Student: The target is a DUF3224 domain-containing protein from Actinomycetes.

Target sequence: MTSTTGTFTVAEFNPQPYSAQVETGLPNGYVLMRKEFSGAISGTAYTQFVFAFDEQRGGTYVAMESFTGSIDGLEGTCNIAHSATATGGDRSHELVIIVPGSGTGALAGISGTGSIVIDTDGTHHLNLDYNIAS

Starting minibinder sequence: MKLTKKQKKFLELLERAFIAALRFDGGIPVSAFENLGGYKEYFEDADDEEIKEIKKIIKKMAKKLIKKNKKRKQ

Predicted structure:
């Protein structure tokens, strides 16, 4: 198990014209994002981000990311799935998974978990705890 | 400026999406909205001046929401 980190920013933010076929109690949506990573995790991710969320009541998002770049100098691609629920000021049900079987190149065989943390200065970190199977 | 029904719908979708994304991913700069590729459906009938005005509305909305999100003390 190897721990690593990178920072990221959202470089493109494209909400889609998706309309849920069932109206629920929370606004729904679908966004395509491009993220740029720096640090020991460096490269680009393209993110599918779906949500049911209202500013006052909170809600949940689920995301699937396609990453291309380097993790600790290992070049390749992989998928990273993540989600969280927010109610009031709290976050819960947090998930970050490196999708097993998704790795290519030097990332072939990668799997693991992680977290997304926002520093006091507003910097966003992706932290990963990973293994690479041979 | 008088917005079409499609343009009003687009701004509604953008606002709800941005509110959600700011809560979870934060750190989204105004410049992230300057790529309108995902918005093409809502702009197909707009001329260049209309597109400029819509971009101004989007920038104003984004700045307001980013400022509001910082006050939430994340």
């Amino acid at each position: 198990m190897t721990s690593t980190t990178g920072t990221f920013t959202v470089a493109e933010f494209n909400p889609q014209p998706y309309s849920a076929q069932v109206e629920t109690g929370l606004p729904n949506g679908y966004v395509l994002m491009r993220k740029e990573f720096s640090g020991a995790i460096s490269g680009t991710a393209y993110t599918q981000f779906v949500f049911a969320f209202d500013e006052q009541r909170g809600g949940t998002y689920v995301a699937m990311e396609s990453f291309t770049g380097s993790i600790d100098g290992l070049e390749g691609t992989c998928n990273i799935a993540h989600s969280a629920t927010a109610t009031g000021g709290d976050r819960s049900h947090e998930l970050v998974i490196i999708v097993p079987g998704s790795g290519t190149g030097a990332l072939a065989g990668i799997s693991g978990t992680g977290s997304i943390v926002i520093d006091t200065d507003g910097t966003h970190h992706l932290n990963l705890d990973y293994n690479i199977a041979s | 400026m008088k917005l079409t029904k499609k343009q009003k719908k687009f701004l509604e979708l953008l606002e709800r999406a941005f509110i959600a994304a700011l809560r979870f991913d934060g750190g989204i700069p105004v410049s992230a909205f300057e790529n309108l590729g995902g918005y093409k459906e809502y702009f197909e009938d707009a001329d260049d001046e209309e597109i400029k005005e819509i971009k101004k509305i989007i920038k104003k909305m984004a700045k307001k929401l980013i400022k509001k999100n910082k006050k939430r003390k994340q």

Tutor: All the structures and binding outcomes here are computed predictions, and none is a measurement.

Student: Would the binder bind better or worse with glutamate in place of Leu13, tyrosine in place of Phe18 and glutamate in place of Asp25?

Tutor: Neither, it is predicted to be similar. The longer Glu25 keeps the salt bridge to target Lys35 and reaches target Met33 and Phe49, but binder Ala21 loses Phe49. Position 18 still meets target Phe13. The starting design remains the incumbent.

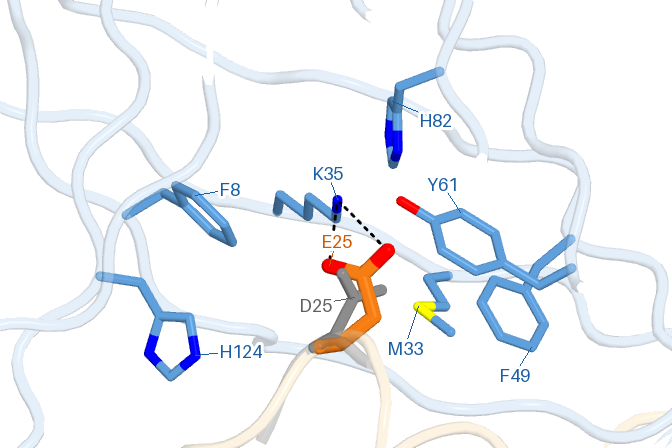
Glutamate (orange) in place of Asp25 (gray), with target Met33, Lys35 and Phe49 in blue. Here and below, any dashes link polar atoms that lie close in one sampled model; a bond that most other predictions lack is treated as absent in the text.

Student: Can you tell me whether glutamate in place of both Leu13 and Gly26 improves or worsens binding?

Tutor: It improves predicted binding. Neither glutamate makes a substantial contact, and Gly26's backbone hydrogen bond to target His124 disappears. The benefit may be indirect: binder Arg23 moves away from the like-charged target Arg91 and bonds to target Glu55's backbone. Both substitutions carry forward.

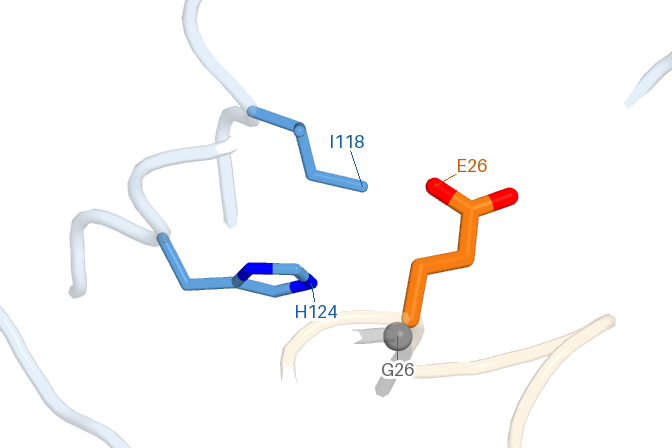
Glutamate in place of Gly26, with target Ile118 and His124.

Student: Would ordering phenylalanine in place of Leu14 and methionine in place of Ala17 give me a better binder?

Tutor: No, an equivalent one is expected. Phe14 covers target Phe13 and Pro15 as leucine does. Met17 reaches target Gly29 and Val31 but gives up Phe13, so a longer side chain seems tolerated without net gain. The incumbent stays.

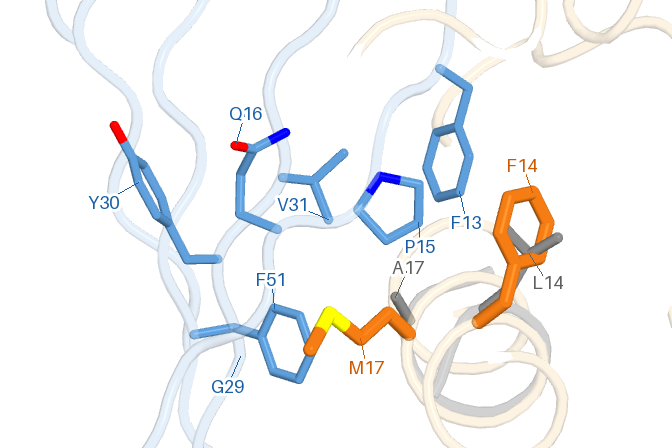
Phenylalanine in place of Leu14 and methionine in place of Ala17, with target Phe13, Pro15 and Val31.

Student: Is binding better or worse with proline in place of Ala20 and aspartate in place of Gly38?

Tutor: Worse, the prediction says, so neither is kept. Pro20 still lies against target Phe51 and Phe53, but proline lacks the backbone hydrogen that a helix uses for bonding. Asp38 brings negative charge near target Glu12. Either could be responsible.

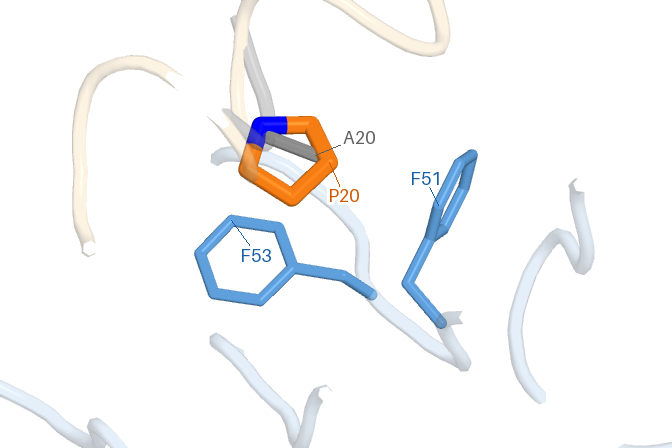
Proline in place of Ala20, with target Phe51 and Phe53.

Student: Do histidine in place of Arg16, asparagine in place of Gly27 and serine in place of Asn35 improve or worsen binding?

Tutor: They improve it in the model, and all join the incumbent. Gly27 offers only a backbone hydrogen bond to target His124. Asn27 settles along a target strand, bonding to Thr9 and the backbones of Phe8 and Val10, a good setting for an amide that both donates and accepts hydrogen bonds. His16 gains target Phe51 and a bond to Phe53's backbone, while Ser35 drops the bond to target Glu12. Asn27 looks important, though this round doesn't isolate it.

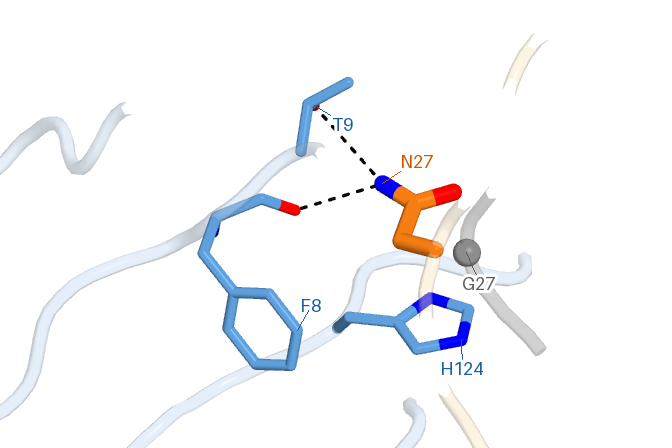
Asparagine in place of Gly27, with target Phe8, Thr9 and His124.

Student: Would threonine in place of Ile19 and glutamine in place of Ala20 give me a better binder?

Tutor: No, a worse one is predicted, and both are dropped. Thr19 retains target Phe53 and Glu55. Gln20 reaches target Phe49, but binder Ala21 and Phe24 lose that ring. A long polar side chain may crowd its neighbours off this aromatic patch.

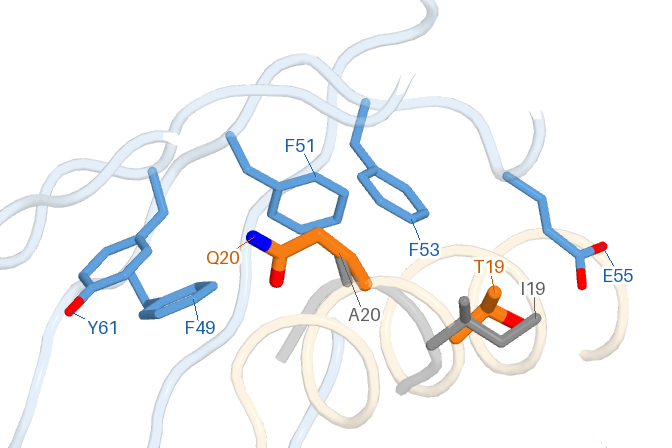
Threonine in place of Ile19 and glutamine in place of Ala20, with target Phe49, Phe51 and Phe53.

Student: Would it bind better or worse with methionine in place of Arg23 and valine in place of Ile28?

Tutor: Neither, modelled binding is similar, so the incumbent stands. Met23 keeps target Phe53 while losing Ala86 and a bond to Gly88's backbone. Val28 preserves the hydrophobic contact with target Val10 and Phe13.

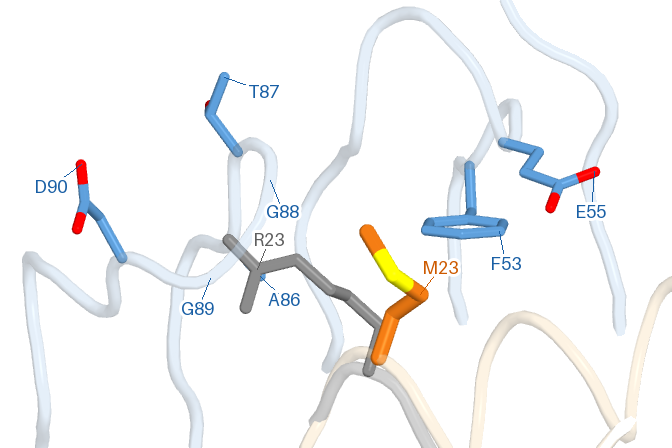
Methionine in place of Arg23, with target Phe53, Ala86 and Gly88.

Student: Can you tell me whether phenylalanine in place of Ala17 and aspartate in place of Ile28 help or hurt?

Tutor: They greatly worsen predicted binding and are discarded. Asp28 largely abandons target Val10 and Phe13, a hydrophobic surface poorly suited to a charge. Phe17 adds target Gly29 and Val31, but binder Leu14 and Ala21 lose contacts. A rigid ring may fit less easily than flexible methionine.

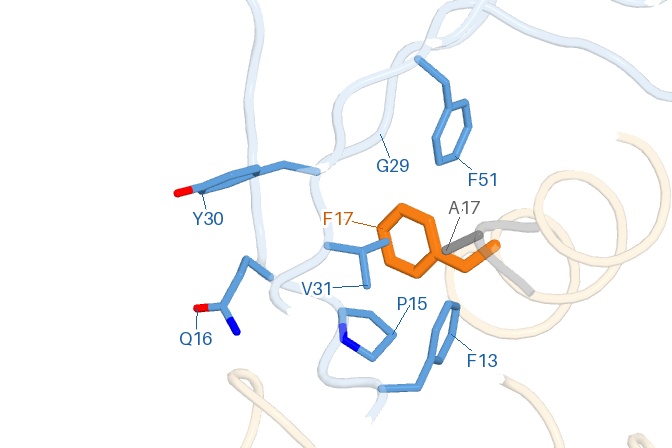
Phenylalanine in place of Ala17, with target Phe13, Val31 and Phe51.

Student: Would ordering leucine in place of Phe24 and lysine in place of Glu41 get me a better binder?

Tutor: No, the expectation is a worse one, so the incumbent holds. Phe24 fills a target pocket that includes Phe49, Phe53, Tyr61 and Ala84 through Ala86. The smaller leucine loses target Phe49, Gly59, Ala84 and Thr85. Binder position 41 is peripheral, making an underfilled pocket the likelier cause.

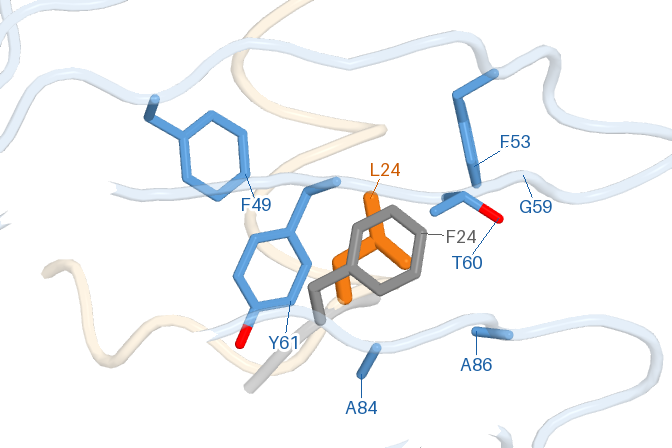
Leucine in place of Phe24, with target Phe49, Phe53 and Tyr61.

Student: Is binding better or worse with glutamine in place of Arg23, threonine in place of Asn27 and tryptophan in place of Ala32?

Tutor: Far worse, as computed, and none is kept. Thr27 loses the hydrogen bonds to target Phe8, Thr9 and Val10. Trp32 trades the backbone pairing with target Phe13 for a bond to Ala11, and Gln23 loses target Gly88. The binder's loop seems to loosen from the strand, but the blame can't be divided.

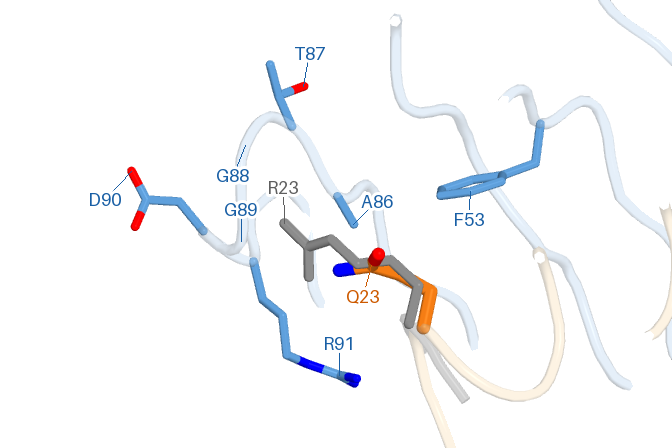
Glutamine in place of Arg23, with target Phe53, Ala86 and Gly88.

Student: Do histidine in place of Phe24, lysine in place of Phe33 and glutamine in place of Tyr39 improve or worsen binding?

Tutor: They worsen it in the prediction, leaving the incumbent unchanged. The more polar His24 bonds to target Gly59's backbone but loses Phe49, and Lys33 leaves target Phe13. Gln39 adds a bond to target Pro15's backbone. The new hydrogen bonds apparently don't repay the lost aromatic contacts.

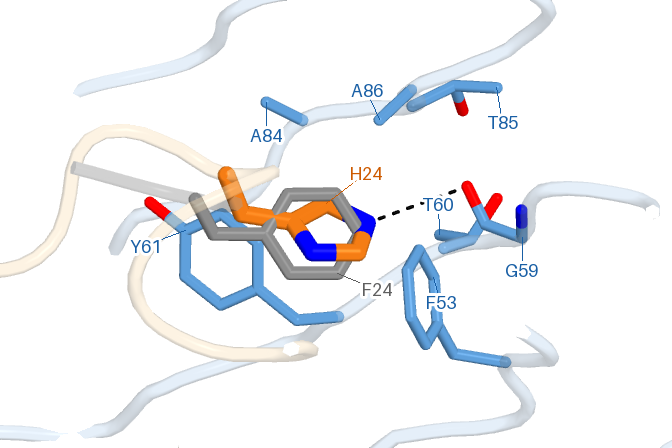
Histidine in place of Phe24, with target Phe53, Gly59 and Tyr61.

Student: Would leucine in place of Phe24 and histidine in place of Asn27 give me a better binder?

Tutor: No, a far worse one is predicted, so neither stays. Leu24 again fills less of the pocket. His27 keeps the backbone pairing with target Val10 but loses the bonds to Phe8 and Thr9. The drop exceeds that of the earlier leucine round, suggesting that asparagine's bonds matter.

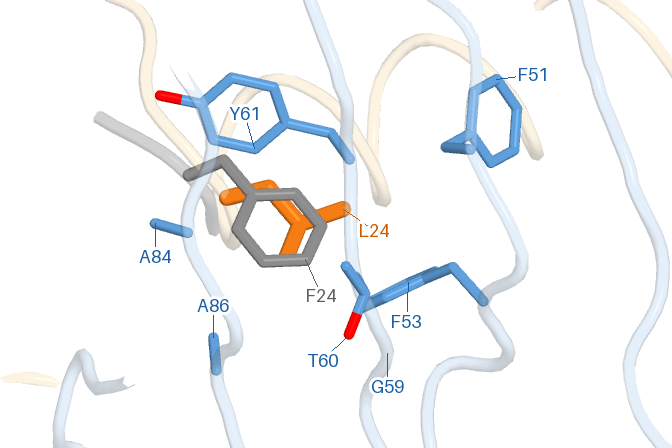
Leucine in place of Phe24, with target Phe53, Tyr61 and Ala86.

Student: Would it bind better or worse with leucine in place of Phe24 and histidine in place of Arg72?

Tutor: Worse, according to the model, and both are set aside. Leu24 retains target Phe49 this time but still misses Gly59, Ala84 and Thr85, so reaching Phe49 seems insufficient. His72 only grazes the target.

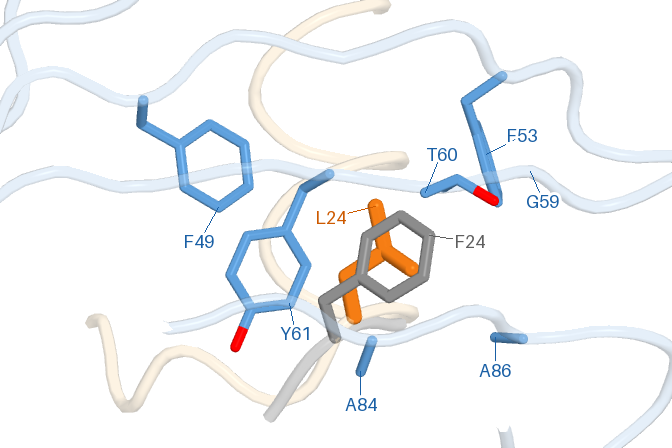
Leucine in place of Phe24, with target Phe49, Gly59 and Ala84.

Student: Can you tell me whether tryptophan in place of His16 and methionine in place of Lys73 improve or worsen binding?

Tutor: Neither; the prediction looks neutral, and the incumbent remains. Trp16 keeps target Pro27 but loses Phe51 and the bond to Phe53, while Met73 gains a hydrophobic contact with target Ile118. The effects may cancel, or both be small.

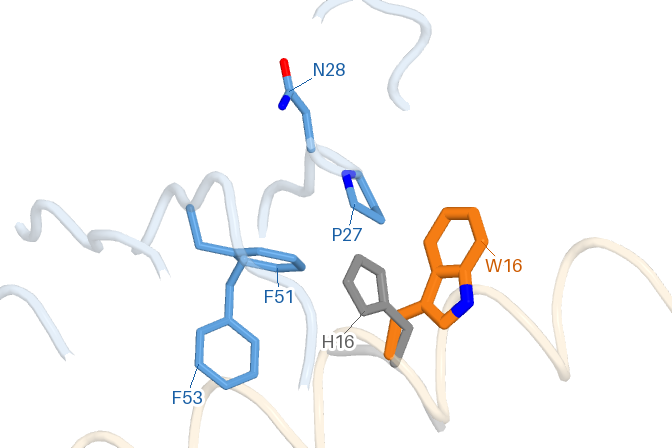
Tryptophan in place of His16, with target Pro27, Phe51 and Phe53.

Student: Would ordering tryptophan in place of Ala32 and tyrosine in place of Lys68 give me a better binder?

Tutor: No, a much worse one is expected, so neither carries forward. Trp32 again loses the backbone pairing with target Phe13, perhaps because its bulk holds the loop away. Tyr68 touches target Glu55 but cannot replace lysine's salt bridge, which may add to the cost.

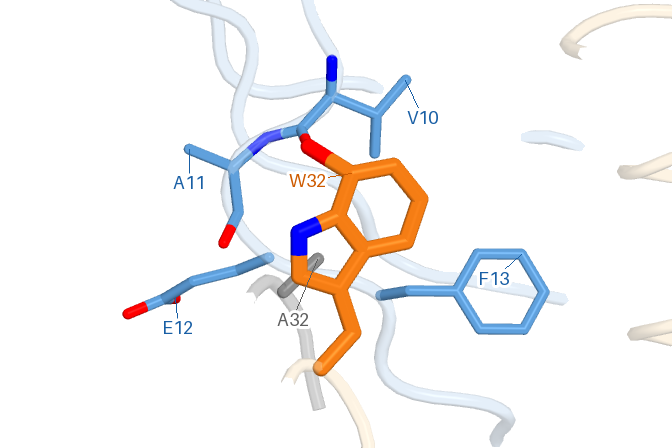
Tryptophan in place of Ala32, with target Val10, Glu12 and Phe13.

Student: Is binding better or worse with leucine in place of Ala17 and tyrosine in place of Phe24?

Tutor: Far worse, by prediction, and both are rejected. Leu17 keeps alanine's partners. Tyr24 shifts away from target Phe53 and Ala84 through Ala86 toward Met33 and His82, hydrogen-bonding to target Lys35. The original pocket may have no place for its hydroxyl, although leucine could contribute too.

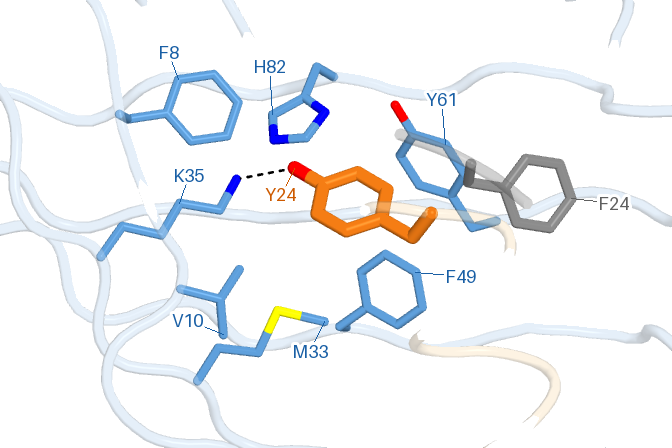
Tyrosine in place of Phe24, with target Met33, Lys35 and His82.

Student: Do isoleucine in place of Phe24 and asparagine in place of Arg72 improve or worsen binding?

Tutor: They sharply worsen computed binding, so the incumbent stays. Ile24 keeps target Phe49, Phe53 and Tyr61 but loses the rest of the pocket. Binder position 72 has no lasting contact either way, so the short, branched isoleucine is probably a poor substitute for a flat ring.

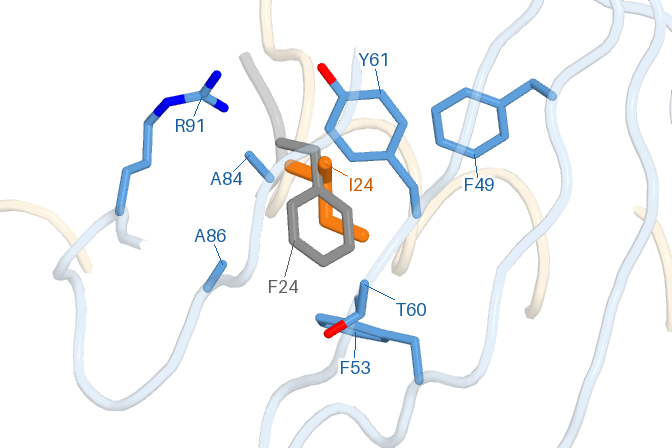
Isoleucine in place of Phe24, with target Phe49, Phe53 and Tyr61.

Student: Would leucine in place of His16 and isoleucine in place of Phe18 give me a better binder than I have now?

Tutor: Yes, a better one is predicted, and both are kept. Leu16 rests against target Pro27 and Phe51 without histidine's bond to Phe53, and Ile18 still meets target Phe13. Leucine may suit that nonpolar surface and the binder's helix, but the contacts don't explain the gain.

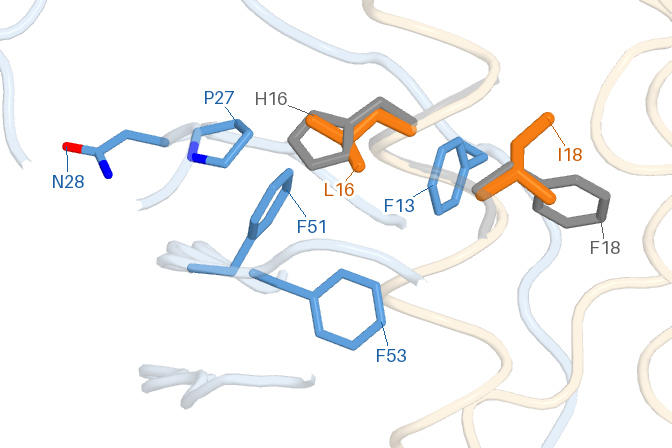
Leucine in place of His16 and isoleucine in place of Phe18, with target Phe13, Pro27 and Phe51.

Student: Which design is best overall?

Tutor: That new incumbent, carrying Glu13, Leu16, Ile18, Glu26, Asn27 and Ser35. It is predicted to bind far better than the start, with a confidently modelled interface.

Its sequence: MKLTKKQKKFLEELELAIIAALRFDENIPVSAFESLGGYKEYFEDADDEEIKEIKKIIKKMAKKLIKKNKKRKQ

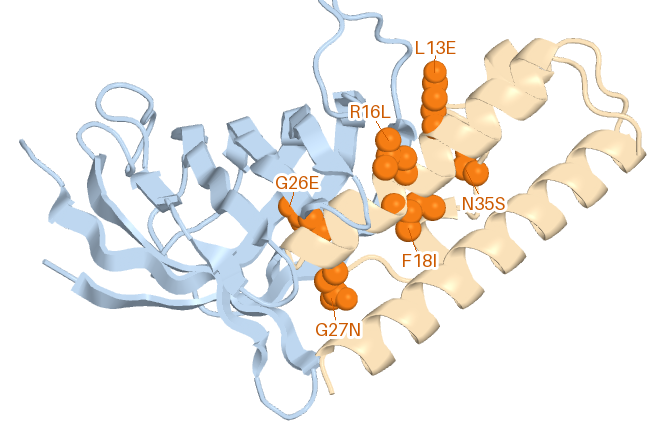
The final complex, with the target pale blue, the binder pale orange and side chains that differ from the start as orange spheres.

Student: What does this target want from a binder?

Tutor: The predictions favor a hydrophobic helix face over target Phe13, Phe49, Phe51 and Phe53. They prefer phenylalanine at binder position 24, since every design with leucine, isoleucine, histidine or tyrosine there fares worse. Alanine suits position 20, Leu16 and Ile18 work as a pair, and position 23 tolerates methionine.

In the binder's loop, they favor asparagine at 27 to hydrogen-bond with the target strand, hydrophobic residues at 28 and 33 against target Phe13, and a small residue at 32. Because substitutions come in groups, individual effects are inferred, but the predictions argue against proline or glutamine at 20, threonine or histidine at 27, charge at 28 or 33, and tryptophan at 32.